# Fitting a minibinder to a helical site on leucine carboxyl methyltransferase

A surface that mixes hydrophobic and charged groups poses a chemical problem: a binder must cover the nonpolar side chains without stripping water from polar groups that it cannot pair. The site considered here, on a leucine carboxyl methyltransferase from Bacteroidota, is such a surface. Its helices and loops present aromatic and aliphatic residues alongside acids, bases and accessible backbone.

The target sequence, which may be one domain of the protein, is: MEKQPRDFNTISPSARALLLMKGLTDIPFAREAARLMMAPEPYVPDYNTKEPWFWARLVHFENRYHSIDQLLQGITHQHILELSSGFSFRGLAAVQQQALHYIDTDLPDLIATKQRFLHDLQQHLPPAKGQLETLPLNALDEQQFTAVTGRFAEGPLTIVNEGLLMYLDQQEKSVLCSLIRKTLETRGGYWITADIYIKRDRESEQAAGTEDQLSSFFAQHRINDNMFNSFDDAAAFFREAGFEIDKEAEPDYTRLTAFNHLLKNADSAMLERMRHRGKIHATWRLRLR

The starting minibinder, of 87 residues, is: GEGDSLAELVEKLSRVVRASKGSDSPEVKAEIDRLVKLIIKKVNSGDVSEDEMQQTLSAFISLDVKNPGLFPDEVIQFLFKEFKALQ

Predicted structure:
Amino acid sequence: MEKQPRDFNTISPSARALLLMKGLTDIPFAREAARLMMAPEPYVPDYNTKEPWFWARLVHFENRYHSIDQLLQGITHQHILELSSGFSFRGLAAVQQQALHYIDTDLPDLIATKQRFLHDLQQHLPPAKGQLETLPLNALDEQQFTAVTGRFAEGPLTIVNEGLLMYLDQQEKSVLCSLIRKTLETRGGYWITADIYIKRDRESEQAAGTEDQLSSFFAQHRINDNMFNSFDDAAAFFREAGFEIDKEAEPDYTRLTAFNHLLKNADSAMLERMRHRGKIHATWRLRLR
Amino acid sequence: GEGDSLAELVEKLSRVVRASKGSDSPEVKAEIDRLVKLIIKKVNSGDVSEDEMQQTLSAFISLDVKNPGLFPDEVIQFLFKEFKALQ
Repeated sequence: MEKQPRDFNTISPSARALLLMKGLTDIPFAREAARLMMAPEPYVPDYNTKEPWFWARLVHFENRYHSIDQLLQGITHQHILELSSGFSFRGLAAVQQQALHYIDTDLPDLIATKQRFLHDLQQHLPPAKGQLETLPLNALDEQQFTAVTGRFAEGPLTIVNEGLLMYLDQQEKSVLCSLIRKTLETRGGYWITADIYIKRDRESEQAAGTEDQLSSFFAQHRINDNMFNSFDDAAAFFREAGFEIDKEAEPDYTRLTAFNHLLKNADSAMLERMRHRGKIHATWRLRLR
Repeated sequence: GEGDSLAELVEKLSRVVRASKGSDSPEVKAEIDRLVKLIIKKVNSGDVSEDEMQQTLSAFISLDVKNPGLFPDEVIQFLFKEFKALQ
């Protein structure tokens, strides 16, 4: 018997906490959105009281954001669908720079809040070059998925996600893969996912993750159980689902504002741990086999 | 060569490493070693800003993460120490 559906329809503490962390970076619109999230209270970025491991976590999230943009480079398709975008404003940034059609999606309550934020953010921007739509979507619901993808004109589609797959069990991942595969079989295009995580020792991860809402949220949702055992196992999973890896993102810490803060606050021992930690995450651009 | 800025040397190093795609040819290894030595020499000259050091260290760590073992620990530790000295 399948477990009861998890309810992500409210703004989760982790989505709020992640946005407030991202407000310390140059991720497009993150600081402005953090101010809107905190209103009517002020958002005062605090660079001076954070432990080095806070910066290490933020470096991961900043790198993850940019890794998708890296894999979007060189794609000439003008259609992008983002699944479970949270308070990422990649779509707004994209349509300000390019004549493309971006559909940005998440569950209804998050999208309602995000639409209010977008109203404020867009008031002070020049006219967009592209078209942005912000729509509710349960990415596992075939009728909703088909309705959203049907809004694009003919042609290839790039589907992107960040912060999604680690919340899905194996059956849910297979459902999503089937929906994406069917869409790409008809349209062509790519799937870019920033969610290729490899299991770590749970005890070590809990000890390193100290007291914050993100660590508690991960434990509640059994995030580690939904990760892959190895990159080879992840590749095999997507291959069985009908995909192959077209490209893998390369880290570029020169672009990361959080990395400067990490380096200023870390000592040699922490740097060596980071260098020798081993790779536990990847962002992949997938295509049909 | 020796007339290149620190940023130019780091960019050349990045291009060589990425173009090699993990090749272990003696020519590629020699060019990497040559560029690393020039970068260390430029840093040792003492005419390097905090921003230049941060960018250099960040570039080395980026390449190191992609290519584990590419740089000796001593090289990374040297660059980190020089960055911290500018704080």

All structures and binding outcomes described here are computed, and none comes from experiment.

At the outset, helix 3 of the binder lies against the target's Tyr253, Thr254 and Phe259, while helix 4 meets the stretch from Leu263 to Arg275. Each design is compared with the parent sequence, meaning the best one found up to that point.

## 1. Q77L

Following Q77L, the binder is predicted to bind about as strongly as before. Gln77, on binder helix 4, hydrogen-bonds to the target's Ser268 and Glu272, whereas leucine only grazes Ser268. Losing these bonds has little apparent cost, perhaps because water satisfies the same groups equally well. The parent sequence keeps Gln77.

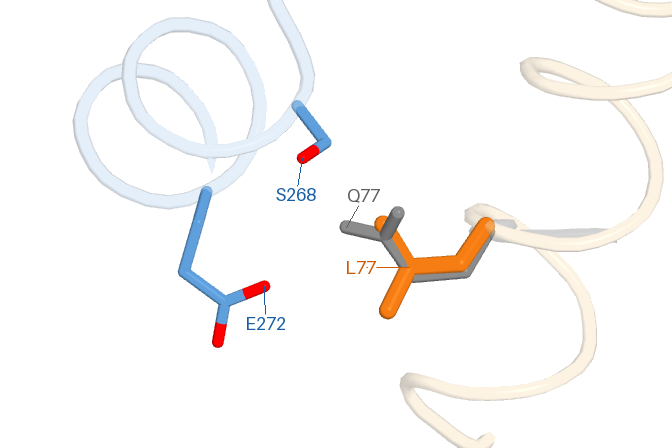
Q77L is shown beside target Ser268 and Glu272, with the old side chain in gray, the new one in orange and target residues in blue. Each close-up shows one of several predicted models, with close polar atoms joined by dashes; the text counts only contacts that most of the models share.

## 2. E50I+S58M+K66T+K84R

The E50I+S58M+K66T+K84R variant is expected to bind far worse. On binder helix 3, Ile50 and Thr66 give up salt bridges to the target's Lys264 and Glu250, respectively. Met58 rests against target Asn260 in place of Tyr253, while Arg84 on helix 4 retains part of the lysine's hydrogen bonding to the target backbone. Lost charge pairing and added bulk at position 58 are both plausible causes, but this design cannot separate them. None of the replacements is kept.

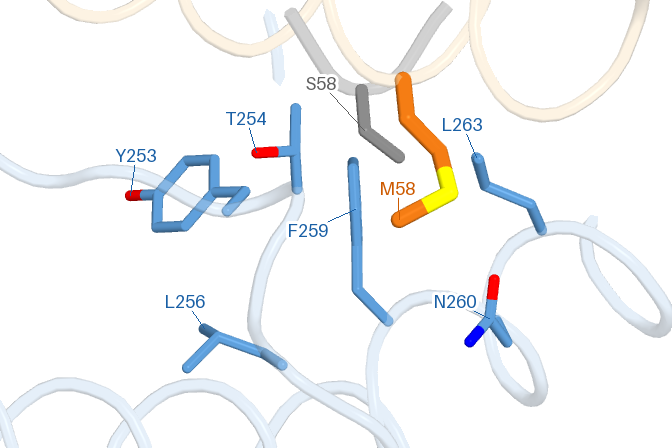
S58M is shown among target residues including Tyr253, Thr254, Phe259 and Asn260.

## 3. D73S

For D73S, the model expects binding to hold. Asp73, on binder helix 4, forms a salt bridge with the target's Arg275 but also lies near the like charge of Glu272. Neutral serine hydrogen-bonds to both. An attraction and a repulsion thus disappear together, and their effects may roughly cancel. Asp73 stays.

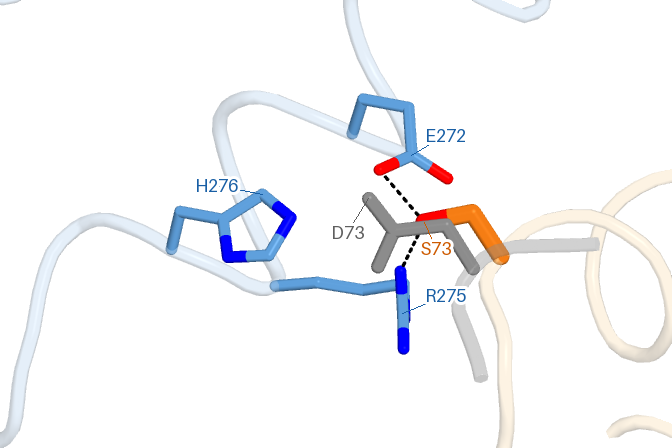
D73S is shown with target Glu272, Arg275 and His276.

## 4. S58N

Following S58N, the binder is predicted to bind less tightly than the parent sequence. Ser58, on binder helix 3, nestles against the target's Tyr253, Thr254 and Phe259. Asparagine gains a hydrogen bond to target Asn260 but leaves Tyr253. Along the same helix, Glu50 loses its salt bridge, Gln55 its bond to the target backbone, and Ile61 its contact with Tyr253. The larger side chain seems to unsettle its neighbours, and it is not adopted.

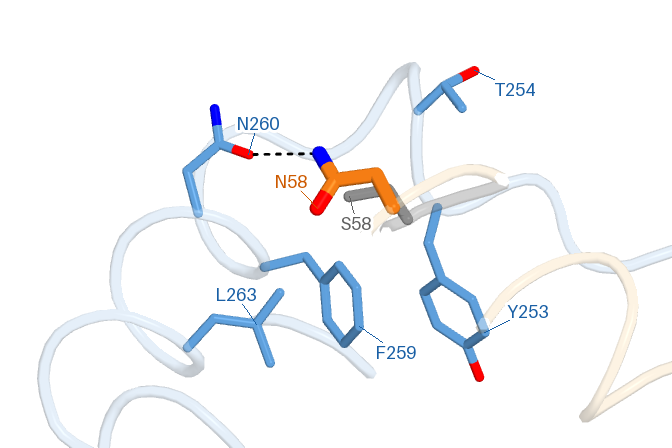
S58N is shown with target Tyr253, Thr254, Phe259, Asn260 and Leu263.

## 5. S58A

By the model's reckoning, the S58A variant is a stronger binder than the parent sequence. Alanine touches the same target residues as serine, namely Tyr253, Thr254 and Phe259, so the contacts alone do not explain the gain. A reasonable inference is that a methyl group suits this largely aromatic setting, because it stays small and avoids the cost of taking a hydroxyl out of water. S58A is carried forward.

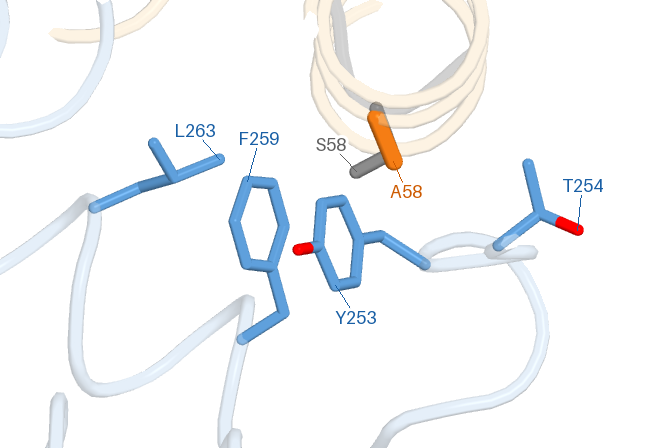
S58A is shown with target Tyr253, Thr254, Phe259 and Leu263.

## 6. E50M+Q55W+A58Q+D64Q

Following E50M+Q55W+A58Q+D64Q, computed binding is far weaker. In the parent sequence, Glu50 and Asp64 pair with the target's Lys264 and Arg275, while Gln55 and Ala58 sit against its Thr254. The replacements remove both charges from helix 3 and enlarge the other two side chains. The variant cannot be placed reliably on the target, so its contacts are unknown and no single replacement can be blamed. The parent sequence is unchanged.

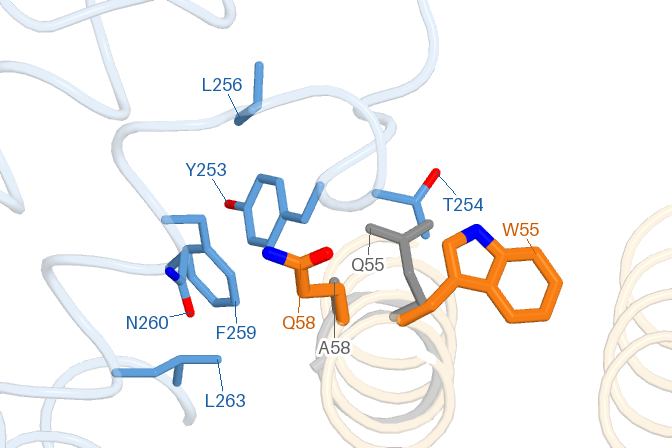
A58Q and Q55W are shown with target residues including Tyr253, Thr254, Leu256 and Phe259.

## 7. S62W

The S62W variant is predicted to bind much worse. Ser62, on binder helix 3, hydrogen-bonds to the backbone of target Tyr253. Tryptophan lies against Pro251 and Tyr253 of the target but does not make that bond, and the binder's Glu50 and Gln55 lose their polar links too. A serine that reaches the opposing backbone implies a close approach, which an indole ring probably obstructs. Ser62 is retained.

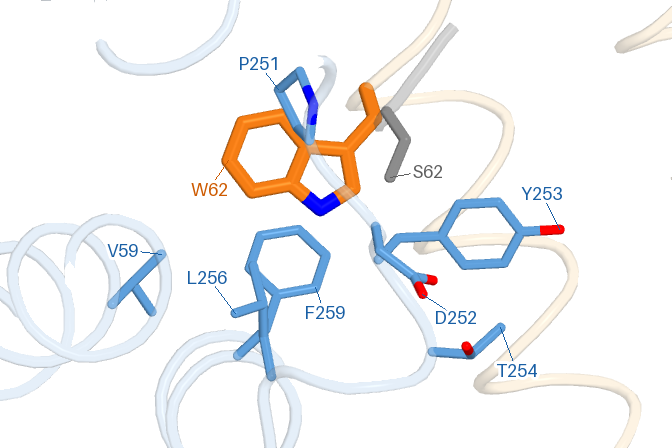
S62W is shown with target residues including Pro251, Asp252, Tyr253 and Thr254.

## 8. Q55T+A58T+Q77Y+L86R

For Q55T+A58T+Q77Y+L86R, the model expects binding to fall sharply. On binder helix 3, Thr55 no longer reaches the backbone of target Thr254, and Thr58 brings a branched side chain against alanine's former partners. On helix 4, Tyr77 exchanges a hydrogen bond to target Ser268 for bonds to Glu272 and Arg275, while position 86 makes no lasting contact before or after. The binder's Glu50 also loses its salt bridge. Crowding at position 58 would agree with design 4, although it is not isolated here. All four replacements are discarded.

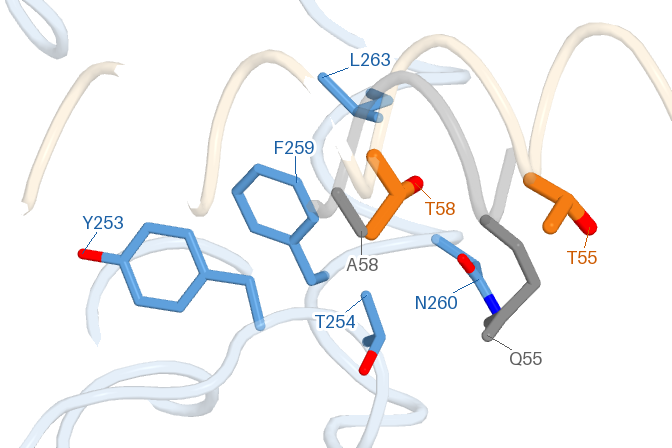
A58T and Q55T are shown with target Tyr253, Thr254, Phe259, Asn260 and Leu263.

## 9. Q54T

Following Q54T, the binder is expected to bind more tightly than the parent sequence. Gln54, on binder helix 3, simply leans on the target's Asn260. Threonine preserves that contact and adds a hydrogen bond, and the binder's Glu50 now bonds to Asn260 as well. The shorter, less flexible side chain may organize this polar cluster while leaving room for the glutamate. Q54T joins S58A in the parent sequence.

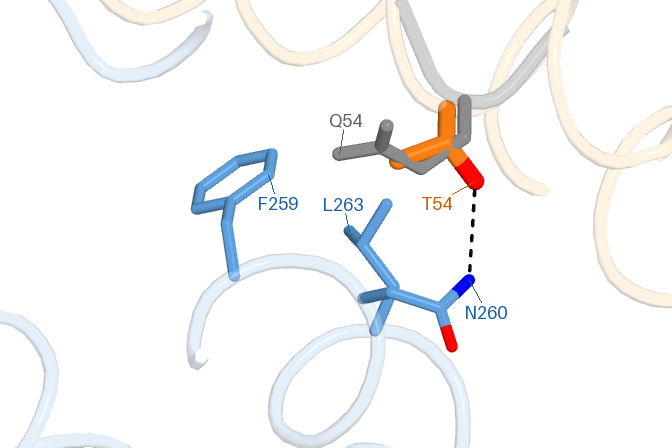
Q54T is shown with target Phe259, Asn260 and Leu263.

## 10. Q77L

By the model's reckoning, the Q77L variant is about as good a binder as the updated parent sequence. Here the binder's Gln77 rests against target Glu272, and leucine again merely brushes Ser268. The same result in two backgrounds suggests that this glutamine contributes little. The replacement is not kept.

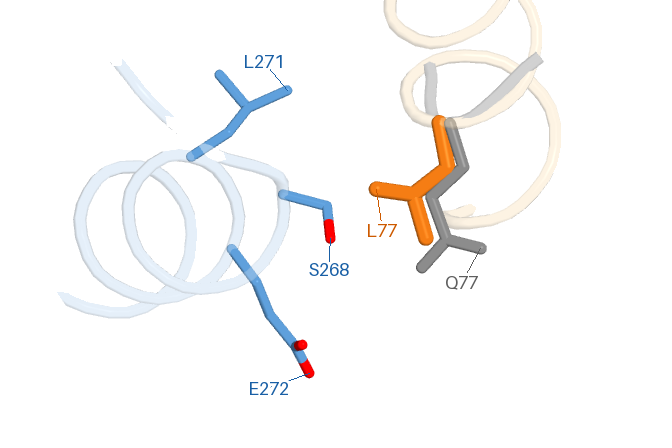
Q77L is shown with target Ser268, Leu271 and Glu272.

## 11. L57H

Following L57H, the binder is predicted to bind far more weakly. Leu57, on binder helix 3, makes a hydrophobic contact with target Leu263. Histidine touches both Leu263 and Phe259, while farther away the binder's Arg18 loses a salt bridge that it makes with target Glu250 in the parent sequence. The likely difficulty is that the polar imidazole is pressed against side chains that offer its nitrogens no good hydrogen-bond partner. Leu57 remains in the parent sequence.

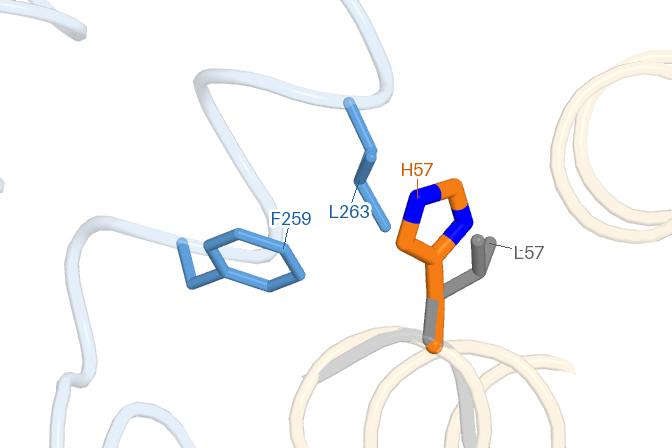
L57H is shown with target Phe259 and Leu263.

## 12. S62M

The S62M variant binds far worse in the model. Methionine contacts the target's Asp252 and Thr254 but forfeits serine's hydrogen bond to the Tyr253 backbone. The binder's Glu50 and Thr54 also lose their bonds to target Asn260. Since a flexible chain and a rigid ring both fare badly, position 62 appears to need small size, a hydroxyl, or both. Ser62 stays.

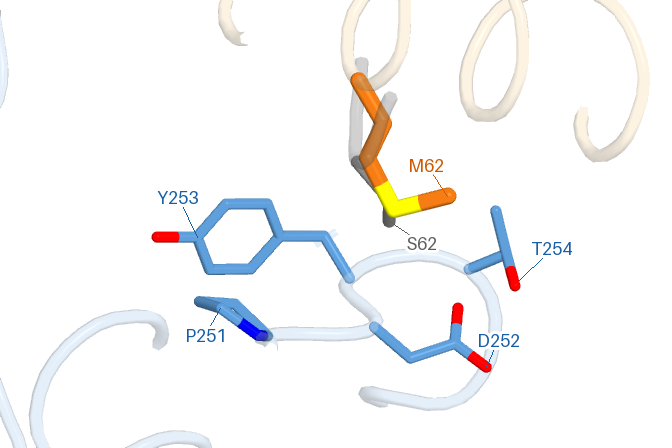
S62M is shown with target Pro251, Asp252, Tyr253 and Thr254.

## 13. Q55Y

For Q55Y, the model expects binding to stay about level. On binder helix 3, tyrosine keeps glutamine's contact with target Thr254 but lacks its hydrogen bond to that residue's backbone. Meanwhile Arg18, on binder helix 1, gains a bond to the backbone of target Pro251. Either these changes offset each other or the Gln55 bond matters little. The parent sequence keeps Gln55.

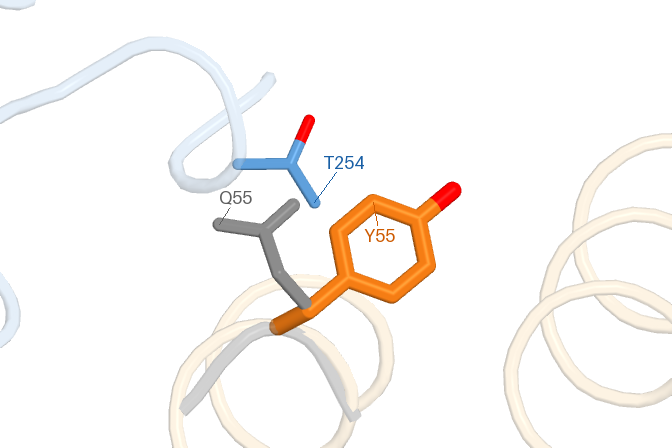
Q55Y is shown with target Thr254.

## 14. E50S

Following E50S, the binder is predicted to hold the target less tightly. Glu50, on binder helix 3, hydrogen-bonds to target Asn260 and pairs with Lys264. Serine, short and uncharged, maintains no contact with the target. Because the other contacts persist, the decline points fairly directly to the value of the glutamate's reach and charge. Glu50 is retained.

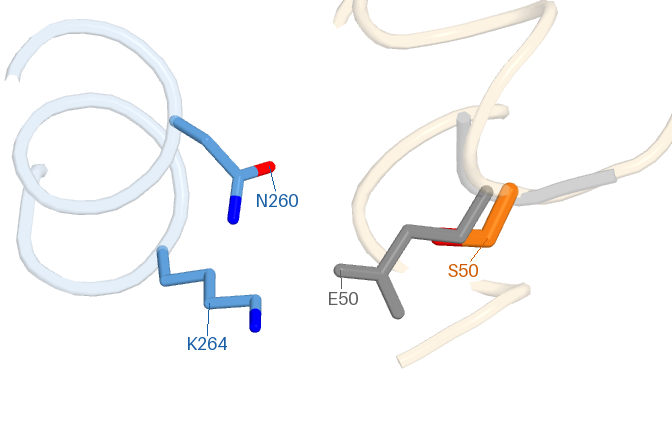
E50S is shown with target Asn260 and Lys264.

## 15. F83I

By the model's reckoning, the F83I variant is a much weaker binder than the parent sequence. Phe83, on binder helix 4, covers the target's Leu263 and Lys264, whereas isoleucine scarcely reaches Leu263. The polar links from the binder's Glu50 and Thr54 to this part of the target also vanish. Hydrophobicity alone therefore seems insufficient, and the broad ring may help to steady the adjoining polar cluster. Phe83 stays.

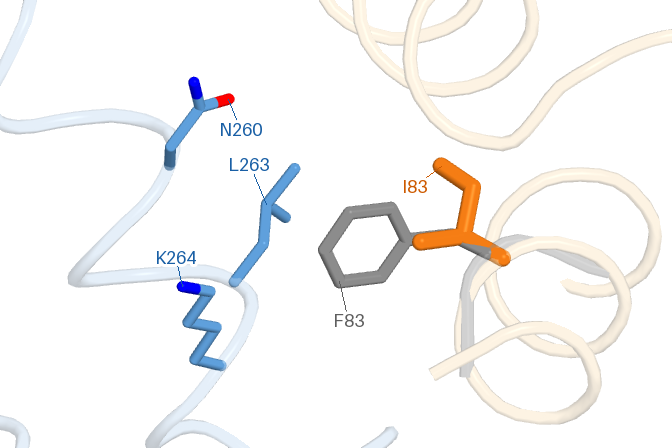
F83I is shown with target Asn260, Leu263 and Lys264.

## 16. L57I+I61W+V65E+K66L

Following L57I+I61W+V65E+K66L, the binder is predicted to bind more strongly. All four positions lie on binder helix 3. Ile57 remains nonpolar and touches target Phe259 as well as Leu263. Trp61 keeps isoleucine's contacts with target Tyr253, Phe259 and Arg275 and extends to Leu271 and Met274. Glu65 stays against target Pro251 and adds a hydrogen bond to Tyr253, while Leu66 meets Pro251 in addition to Glu250.

Elsewhere, the binder's Arg18 gains a bond to the Pro251 backbone, and its Phe80 draws away from target Leu263, Asp267 and Ser268. Wider hydrophobic coverage by tryptophan is an attractive explanation, but no replacement in this group is tested alone. All four are carried forward.

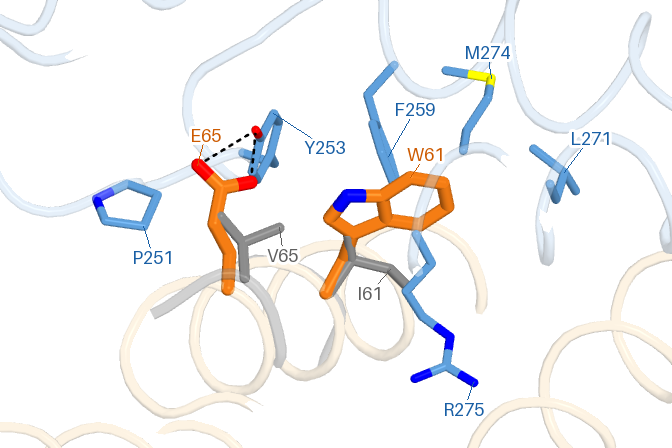
I61W and V65E are shown with target Pro251, Tyr253, Phe259, Leu271, Met274 and Arg275.

## The resulting binder

Design 16 is the best overall and carries Q54T+L57I+S58A+I61W+V65E+K66L relative to the start. It is predicted to bind far better than the starting minibinder, and its interface is modelled with confidence.

Its sequence is: GEGDSLAELVEKLSRVVRASKGSDSPEVKAEIDRLVKLIIKKVNSGDVSEDEMTQTIAAFWSLDELNPGLFPDEVIQFLFKEFKALQ

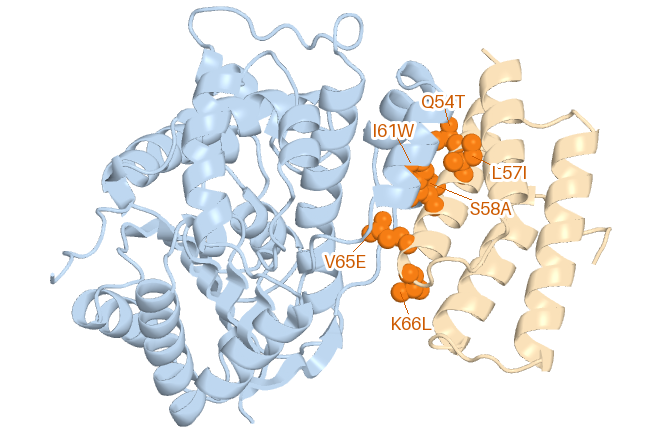
The whole final complex is shown with the target in pale blue, the binder in pale orange and the side chains that differ from the start as orange spheres.

## What this target wants from a binder

The predictions favor small side chains where helix 3 passes the target's Tyr253 and Thr254: alanine at binder position 58 and a backbone-bonding serine at 62. Over the target's Phe259, Leu263 and Leu271 they favor nonpolar cover, with an aliphatic residue at binder position 57 and phenylalanine at 83. The particular choices of Ile57, Trp61, Glu65 and Leu66 are supported only as a set.

Beside this hydrophobic patch, the predictions favor the binder's Glu50 and Thr54 as partners for target Asn260, with Glu50 also pairing with Lys264. The binder's Asp64 salt bridge to target Arg275 and its Lys84 bonds to the target backbone persist, although neither is tested separately. Binder positions 55, 73 and 77 are more forgiving, accepting tyrosine, serine and leucine, respectively, with little predicted effect.

The changes to avoid, on this computed evidence, are added bulk at binder positions 58 and 62, a polar ring at 57, a smaller branched residue at 83 and loss of the acid at 50. A new local contact is seldom favored when it comes at the expense of established ones along the helix.